Mutations in a minibinder against a glyoxalase-like domain-containing protein

The target was a glyoxalase-like domain-containing protein.

Target sequence: MAATVQITFDAHDPGTLATFWAEVLGYELDPPPAGFDSWDEALDAWGVPEERRNDRSAVSDPDGRGPRLFFQRVPEGKTAKNRVHLDVRAAPGLQGEERMAALEERCEQLVAAGARRVRRFEPGPLDAGWIVMQDPEGNEFCLD

Starting binder sequence: SIKLLHFIKTKNHSARIEVEIVKNKKTGLYKAYLYFDIDGEERSYSIKNIKTKEKAKREVVDFIRAYLHFQGVDSSNDTFEFEDD

Co-folded model of the target and the binder:
């Protein structure tokens, strides 16, 4: 049986980055544990001080199909390009110019949500095109 | 009833986790009782009115991991297992 995976991001601001990736993937922020109506209520009950409340965040596929994304606070900033990145399937079932137009539309939405457009790679005979972006903390990802 | 007893020992913490999940025969709903002893500090919680056994187990594990994380106890290498009666 194949292993399941969770994807972990080291982040300066886990809560903000988690909210962004929820928008990218159509994911939802993880709900508070059962028995609490909010994360603040749970964290109050557990005695967690305010300065530690943004130490982690997570988002999940509401359909349970994709991997959970987990975000943990680290003091280090990003200084070089990432060696691993996500490819977000933003135009399922589309081809050619219609596909690229869908990628461009999604790119615009994500820029408005805090991403940065990096570069468009044109379709060719052997490969489809894609758009490279960065999330709000500069992590590279592709729309394809 | 469904039970869990788990111990975690790290360089900085010692934790004992006990859980009992019981089914209300009249309603068919489950209730989970959670007990934590972390470095001698004891806390108890409960989760009420859970519709299925599988959901009860899942909600308990999620609660345990979130609680331990915010208490500073690393549980990333732990597997939480239940024993059914």
């Amino acid at each position: 049986m194949a292993a399941t995976v969770q994807i972990t991001f080291d982040a300066h601001d886990p809560g903000t980055l988690a909210t962004f990736w929820a928008e990218v993937l159509g994911y939802e922020l993880d709900p508070p544990p059962a028995g609490f109506d909010s994360w603040d209520e749970a964290l109050d009950a557990w005695g967690v001080p305010e300065e530690r409340r943004n130490d982690r965040s997570a988002v999940s596929d509401p359909d349970g199909r994709g991997p959970r994304l987990f975000f943990q606070r680290v003091p280090e900033g990003k200084t070089a390009k990432n060696r691993v990145h996500l490819d977000v399937r933003a135009a399922p079932g589309l081809q050619g110019e219609e596909r690229m137009a869908a990628l461009e539309e999604r790119c615009e939405q994500l820029v408005a949500a805090g991403a940065r457009r990096v570069r468009r790679f044109e379709p060719g005979p052997l490969d489809a095109g894609w758009i490279v972006m960065q999330d709000p903390e500069g992590n590279e990802f592709c729309l394809d | 009833s469904i039970k869990l007893l788990h111990f975690i020992k790290t360089k900085n913490h010692s934790a004992r986790i006990e859980v009992e999940i019981v089914k209300n025969k009249k309603t068919g709903l489950y209730k989970a009782y959670l007990y934590f002893d972390i470095d001698g500090e004891e806390r108890s919680y409960s989760i009420k009115n859970i519709k299925t056994k599988e959901k009860a187990k899942r909600e308990v594990v999620d609660f345990i991991r979130a609680y331990l994380h915010f208490q500073g106890v690393d549980s990333s290498n732990d597997t939480f297992e239940f024993e059914d009666d």

All structures and binding outcomes here were computed rather than measured.

Design 1 introduced A15→V + Y30→W, on binder strands 2 and 3, where neither original residue was in steady contact with the target. The pair was predicted to be neutral, and the starting design remained the incumbent. The variant could not be placed reliably on the target, so there were no contacts to interpret.

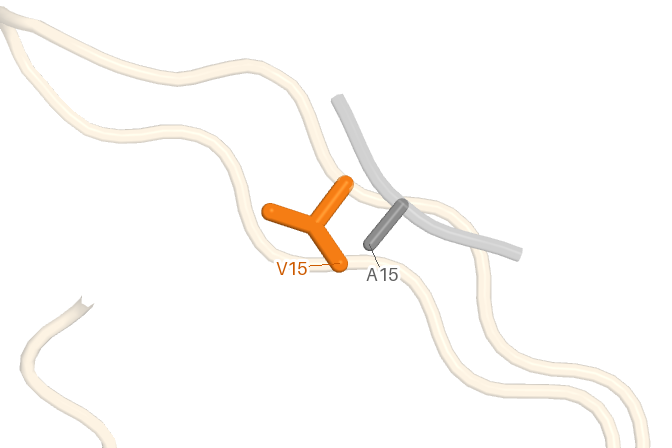
The A15→V site, with no target residue near enough to draw; close-ups show the old side chain in gray, the new one in orange and target residues in blue. Here and below, any dashes link polar atoms that lie close in one sampled model; the discussion ignores those that don't recur across predictions.

Design 2 made H69→E on binder helix 1, where the histidine rested against target R56. The mutation was predicted to be tolerated, with no real gain, and was not kept. The glutamate formed a salt bridge with target R68 and lay against target F70, while binder A66 picked up target P33. These new contacts did not explain the unchanged outcome.

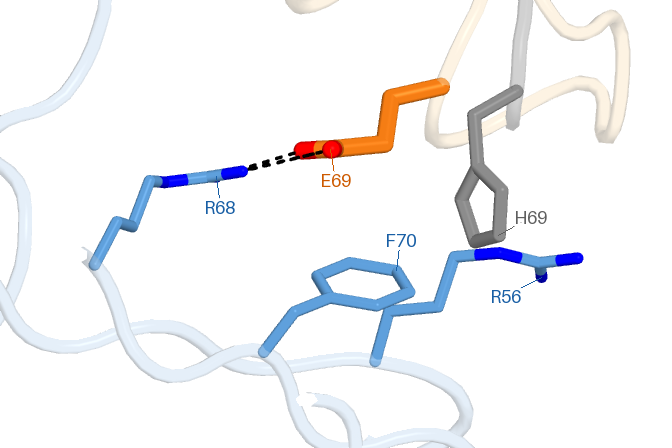
H69→E with target R56, R68 and F70.

Design 3 replaced the same histidine beside target R56 with a positively charged residue, H69→K. This was predicted to be damaging. No dependable bound arrangement emerged, but a lysine near target R56 and R68 could plausibly have been repelled by their like charges.

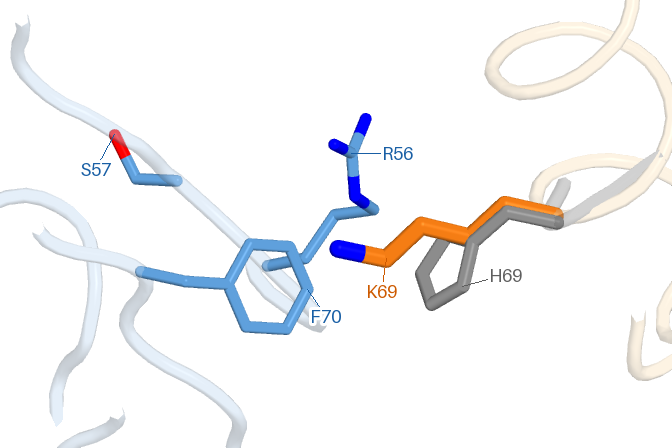
H69→K laid onto the incumbent's pose, with target R56, S57 and F70.

Design 4 combined Y45→F + F63→V. Binder Y45, on strand 4, had touched target W46, and binder F63, on helix 1, had sat against target P33, F36 and W46. The combination was predicted to be deleterious, and its placement on the target was uncertain. It removed a hydroxyl and put a small, beta-branched residue with a low preference for helices in place of a ring, but the two effects could not be separated.

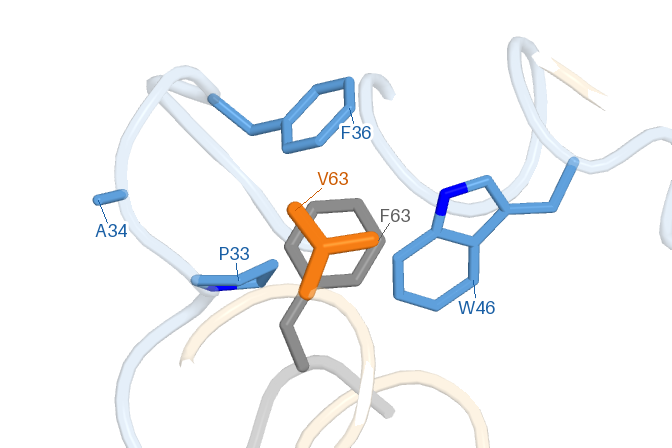
F63→V with target P33, A34, F36 and W46.

Design 5 carried R43→M + F63→N. Binder R43, on strand 4, had no lasting target contact, whereas binder F63 lay among target P33, F36 and W46. Predicted to be beneficial, the pair was carried forward in a new incumbent. The methionine settled against target W46, and the asparagine hydrogen-bonded to the backbone of target A34. Nearby, binder Y45 gained contact with target F36 and a hydrogen bond to target W46, and binder I47 moved from target A34 to F36. Binder H69 drew back from target R56, and binder F70 lost a backbone hydrogen bond with target R52. Nonpolar cover for the tryptophan and a polar partner for the loop backbone may both have helped, though neither mutation could be credited alone.

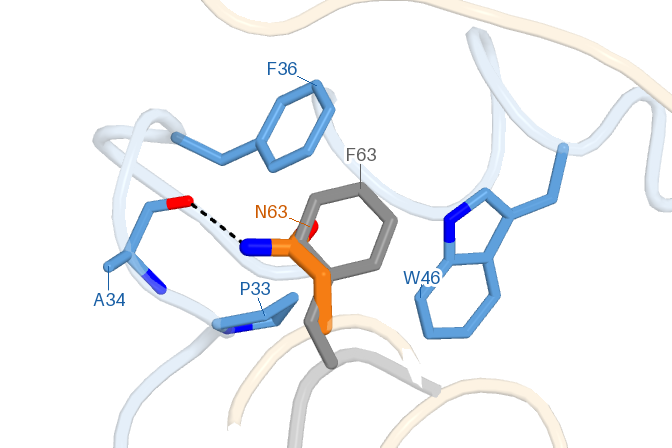
F63→N with target P33, A34, F36 and W46.

Design 6 tried E59→R + H69→F, both on helix 1. Binder E59 had rested on target A34, and binder H69 now only grazed target R56, R68 and F70. The predicted effect was neutral, and the incumbent stayed. The arginine still touched target A34, while the phenylalanine spread over target R56, S57, A58, R68 and F70. Either the broader contact was worth little, or one mutation offset the other.

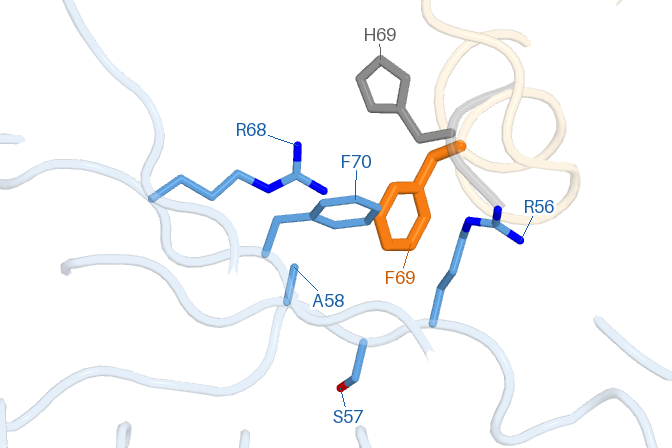
H69→F with target R56, S57, A58, R68 and F70.

Design 7 shortened the binder's acidic side chain next to target A34, through E59→D. This was predicted to be advantageous, and the design became the incumbent. The aspartate kept the contact with target A34, while binder Q71 lost a hydrogen bond to target R52. The contacts did not account for the gain, although a shorter, less flexible side chain may have fitted more easily beside the loop.

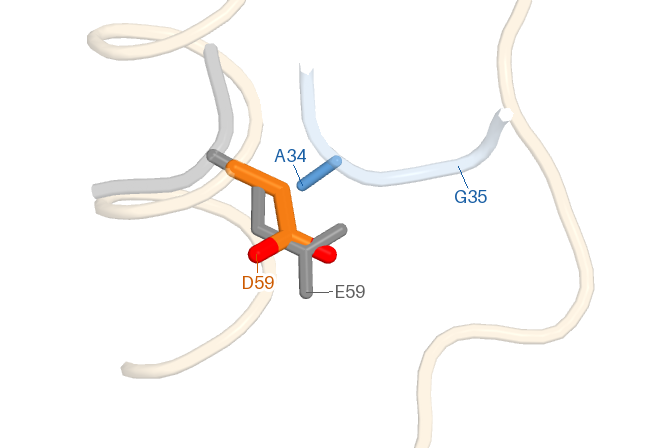
E59→D with target A34 and G35.

Design 8 made Y45→P on strand 4. The tyrosine had lain against target F36, A45 and W46 and hydrogen-bonded to that tryptophan. Proline was predicted to be severely damaging, and no trustworthy model of the complex resulted. It lacks both the aromatic ring and the backbone NH used in strand pairing, so it probably removed a contact surface and disturbed the binder's sheet as well.

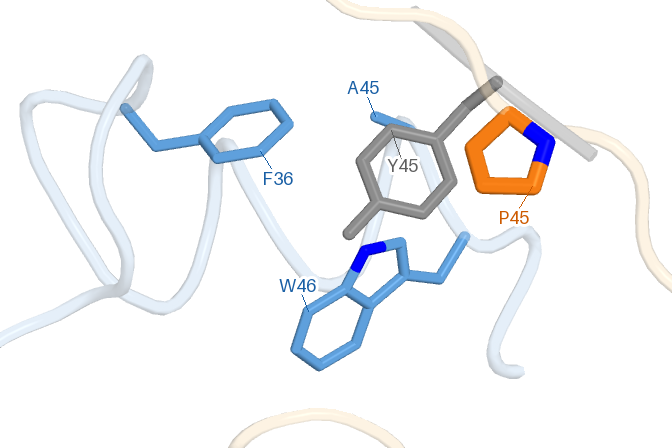
Y45→P with target F36, A45 and W46.

Design 9 applied H69→E to the current incumbent, in which the histidine hydrogen-bonded to target R68. The mutation was predicted to be strongly beneficial and joined M43, N63 and D59 in the new incumbent. The glutamate formed a salt bridge with target R68 and leaned on target F70. The binder's own F70 exchanged a backbone hydrogen bond with target R56 for packing against that residue, and binder Q71 regained its hydrogen bond to target R52. Negative charge probably suited this arginine-rich patch. Yet the same salt bridge had brought no gain in design 2, so the mutation's value apparently depended on the changes adopted in between.

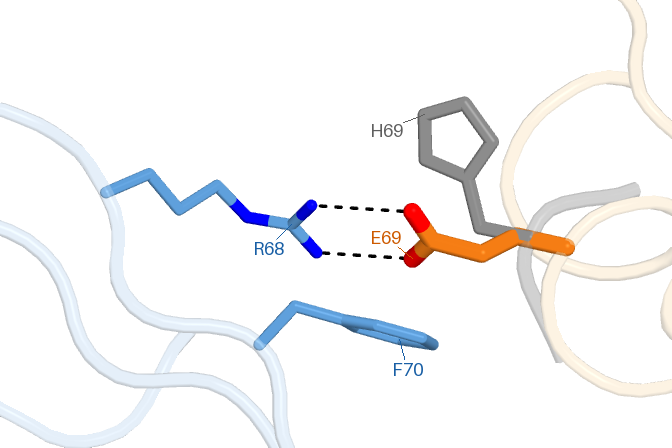
H69→E with target R68 and F70.

Design 10 altered strand 4 with M43→F + Y45→V. Both original residues had touched target W46, and the tyrosine also hydrogen-bonded to it and reached target F36 and A45. Together the mutations were predicted to be deleterious. The new phenylalanine met target A45 and W46, but the valine only brushed target F36 and A45. A likely reading was that a ring at binder position 43 could not make up for the reach lost at position 45.

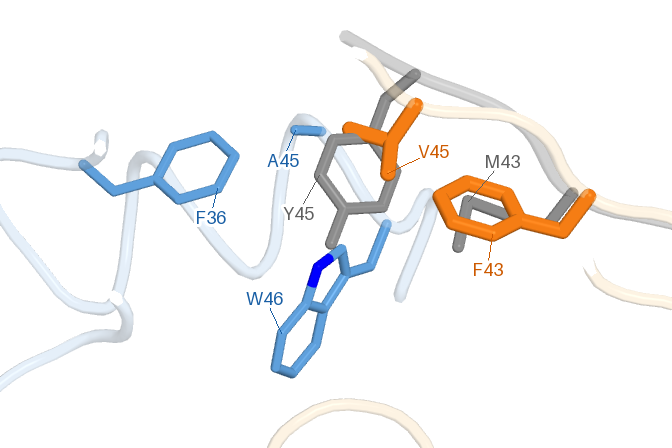
M43→F + Y45→V with target F36, A45 and W46.

Design 11 changed only the binder methionine lying on target W46, with M43→V. Valine was predicted to be tolerated but did not displace the incumbent. It still reached target W46, while binder I47 gained target G35 and binder N63 lost target P33. A smaller nonpolar side chain seemed sufficient here.

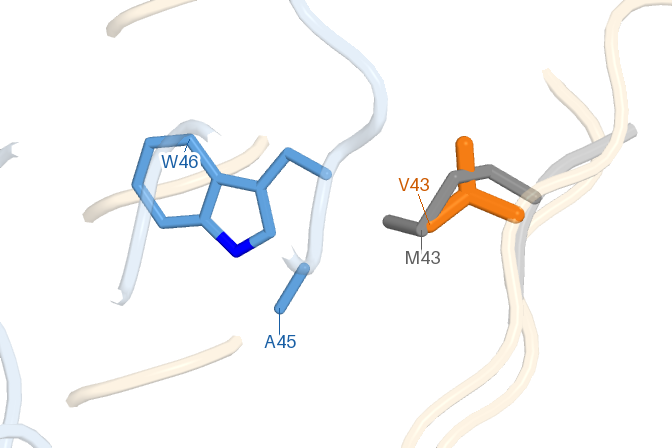
M43→V with target A45 and W46.

Design 12 paired K31→R + E69→K. Binder K31, on strand 3, had no persistent target contact, while binder E69 held the salt bridge to target R68 and touched target F70. This design was predicted to be highly deleterious. The new arginine made no steady contact either, but the lysine pressed against target R68, bringing two positive charges together. Among other shifts, binder Q71 lost its hydrogen bond to target R52, and binder F70 went from packing against target R56 to a backbone hydrogen bond with it. The charge reversal was the likelier cause, in keeping with the lone lysine mutation in design 3.

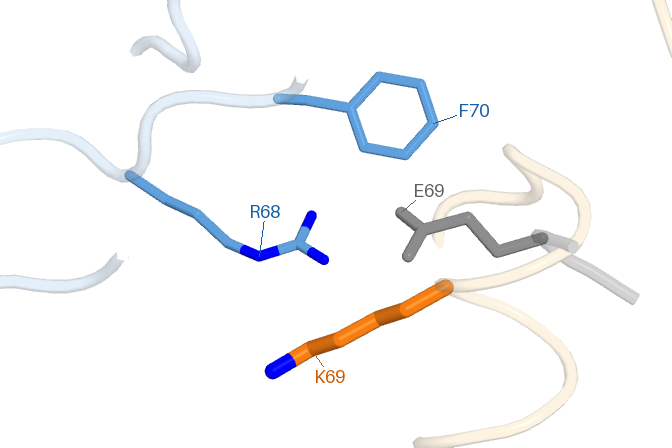
E69→K with target R68 and F70.

Design 13 made E69→D, shortening the binder residue that paired with target R68 and rested on target F70. The change was predicted to be damaging. Aspartate kept both interactions, so the contacts alone gave no explanation. Glutamate's extra methylene may have allowed better salt-bridge geometry, and glutamate is also generally more at home in a helix.

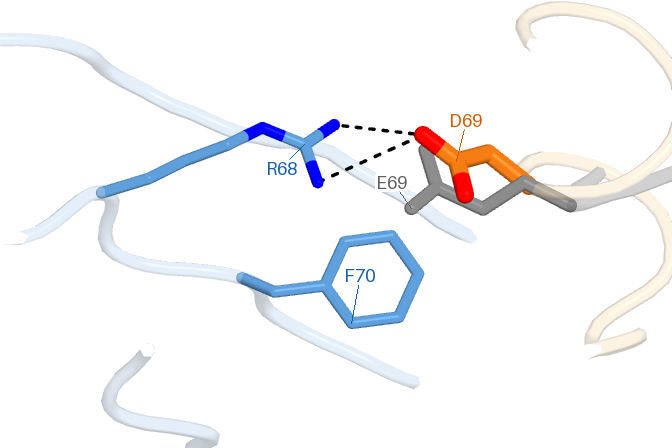
E69→D with target R68 and F70.

Design 14 placed H6→Q on binder strand 1, where the histidine had no regular contact with the target. It was predicted to be neutral and was not carried forward. The glutamine likewise found no steady partner on the target, which probably explained the lack of effect.

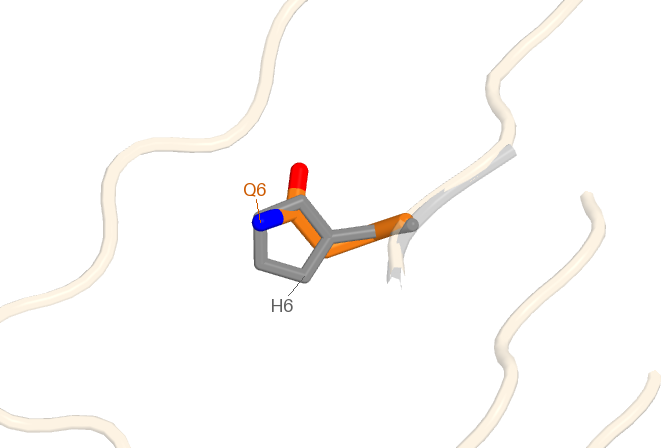
H6→Q, with no target residue close enough to be shown.

Design 15 introduced D59→E + N63→M on helix 1. Binder D59 had touched target A34, and binder N63 had rested on target P33 while hydrogen-bonding to the backbone of target A34. The predicted effect was severely damaging. The glutamate stayed against target A34, but the methionine lay on target F36 and W46, without the bond to the loop backbone. Binder Y45 lost both its packing and its hydrogen bond with target W46, and binder I47 lost target F36, though binder F70 gained target R53. The longer nonpolar residue may have crowded out its strand 4 neighbours. Because the design also undid the favorable mutation of design 7, the loss could not be assigned to methionine alone.

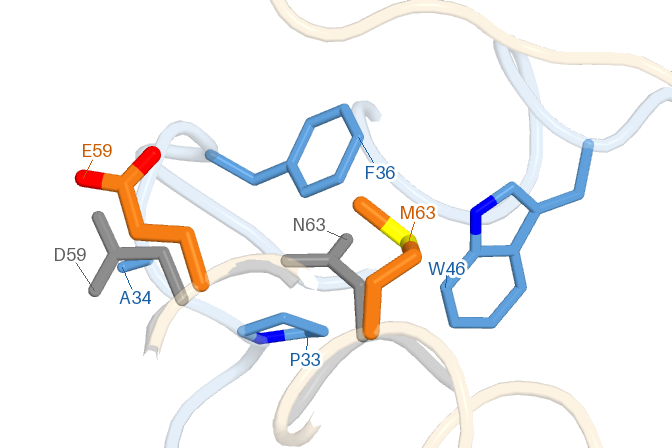
D59→E + N63→M with target P33, A34, F36 and W46.

Design 16 put adjacent tryptophans on helix 1, E69→W + F70→W. Binder E69 had engaged target R68 and F70, and binder F70 had nestled among target L43, W46, V48, R52 and R56. The pair was predicted to be deleterious. Binder W69 contacted target W39, R56, S57, A58 and F70. Binder W70 kept most of the phenylalanine's partners, exchanged target R52 for R53, and made a backbone hydrogen bond with target R56. The salt bridge was gone, however, along with the bond from binder Q71 to target R52 and the contact of binder N63 with target P33. The added aromatic surface apparently did not repay those losses.

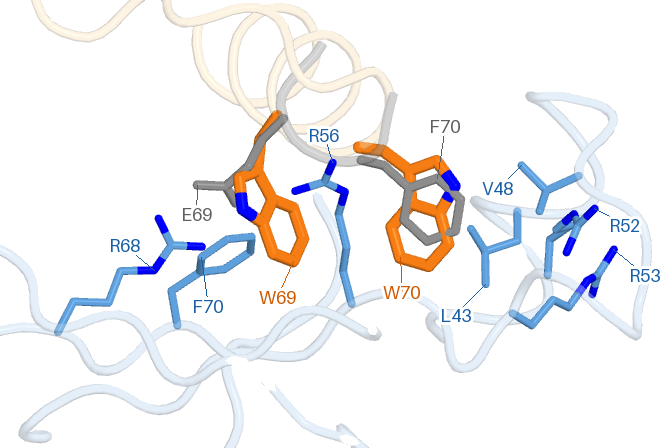
E69→W + F70→W with target L43, V48, R52, R53, R56, R68 and F70.

Design 17 tested Y45→F alone, at the binder tyrosine that lay against target F36, A45 and W46 and hydrogen-bonded to the last. Removing the hydroxyl was predicted to be tolerated, and the incumbent was unchanged. Phenylalanine kept the same packing without the hydrogen bond, suggesting that the ring did most of the work. This also cast suspicion on F63→V in design 4, although that design had a different background.

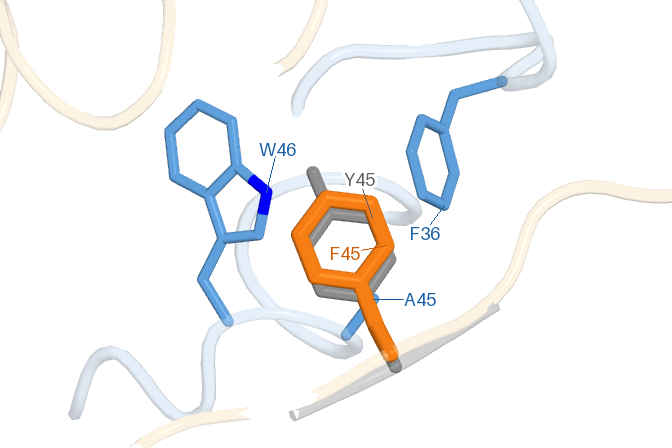
Y45→F with target F36, A45 and W46.

Design 18 made Y67→D on helix 1, where the tyrosine leaned on target W46. Aspartate was predicted to be strongly deleterious. It still touched target W46, and binder I47 and F70 even gained target G35 and R53, respectively, so no lost partner explained the result. The likely cost was chemical: a small charged group, costly to remove from water, had replaced a broad aromatic surface beside a largely nonpolar indole.

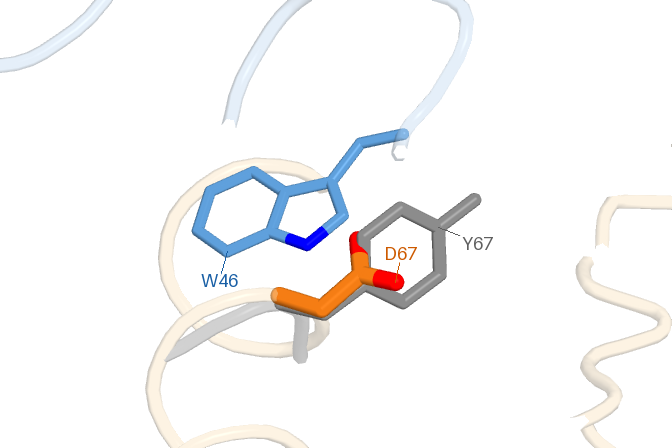
Y67→D with target W46.

Design 19 combined D59→M + D62→Y on helix 1. Binder D59 had sat against target A34, and binder D62 had touched target P33 and hydrogen-bonded to the backbone of target A34. The two were predicted to be damaging together. The methionine kept target A34, and the tyrosine kept target P33 but bonded to the backbone of target P31 instead, while binder I47 lost target F36. The larger side chains may have changed how the helix sat against the loop, though their separate effects were unknown.

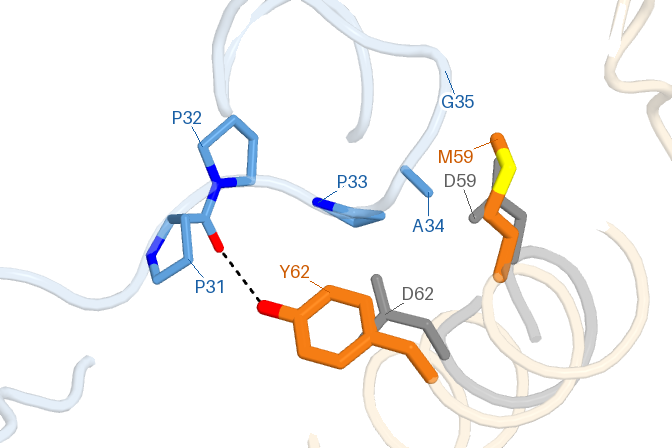
D59→M + D62→Y with target P31, P32, P33, A34 and G35.

The best design overall was design 9, carrying R43→M + E59→D + F63→N + H69→E. Relative to the start, this set was predicted to be highly advantageous, and its interface was modelled with confidence.

Final binder sequence: SIKLLHFIKTKNHSARIEVEIVKNKKTGLYKAYLYFDIDGEEMSYSIKNIKTKEKAKRDVVDNIRAYLEFQGVDSSNDTFEFEDD

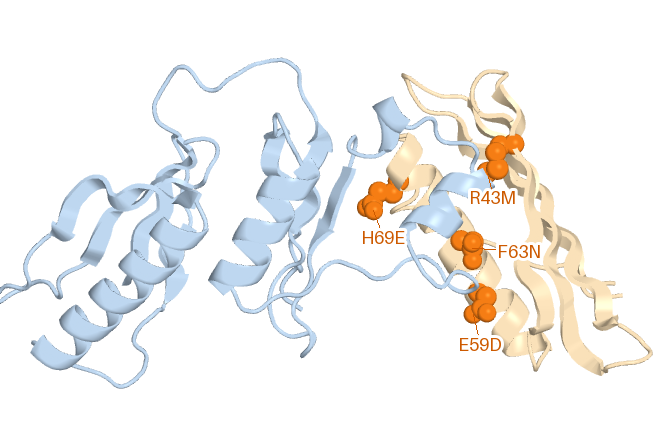
The whole final complex, with the target in pale blue, the binder in pale orange and the side chains that differ from the start as orange spheres.

The predictions favored a binder that surrounded target W46 with nonpolar and aromatic side chains, supplied by M43 and Y45 on strand 4 and by A66, Y67 and F70 on helix 1. Methionine or valine served at binder position 43, and tyrosine or phenylalanine at 45, while tyrosine was much preferred to aspartate at 67. Binder F70 extended this surface to target L43 and V48, and binder I47 to target F36, though neither was mutated alone.

Along the target loop at P33 and A34, the predictions favored short polar residues: aspartate at binder position 59 and, on the weaker evidence of paired mutations, aspartate at 62 and asparagine at 63, the latter two bonded to the target backbone. Facing the target's arginines, they favored glutamate at binder position 69, paired with target R68, with binder Q71 bonded to target R52. That glutamate's predicted benefit appeared only with the other retained mutations in place.

The predictions argued against lysine or the shorter aspartate at binder position 69, proline at 45 and aspartate at 67. Paired mutations also counted against valine at 45, bulky or nonpolar replacements beside the target loop, and tryptophans at 69 and 70. The mutations tried away from the interface brought no predicted gain, and matching the local chemistry appeared to matter more than touching more of the target.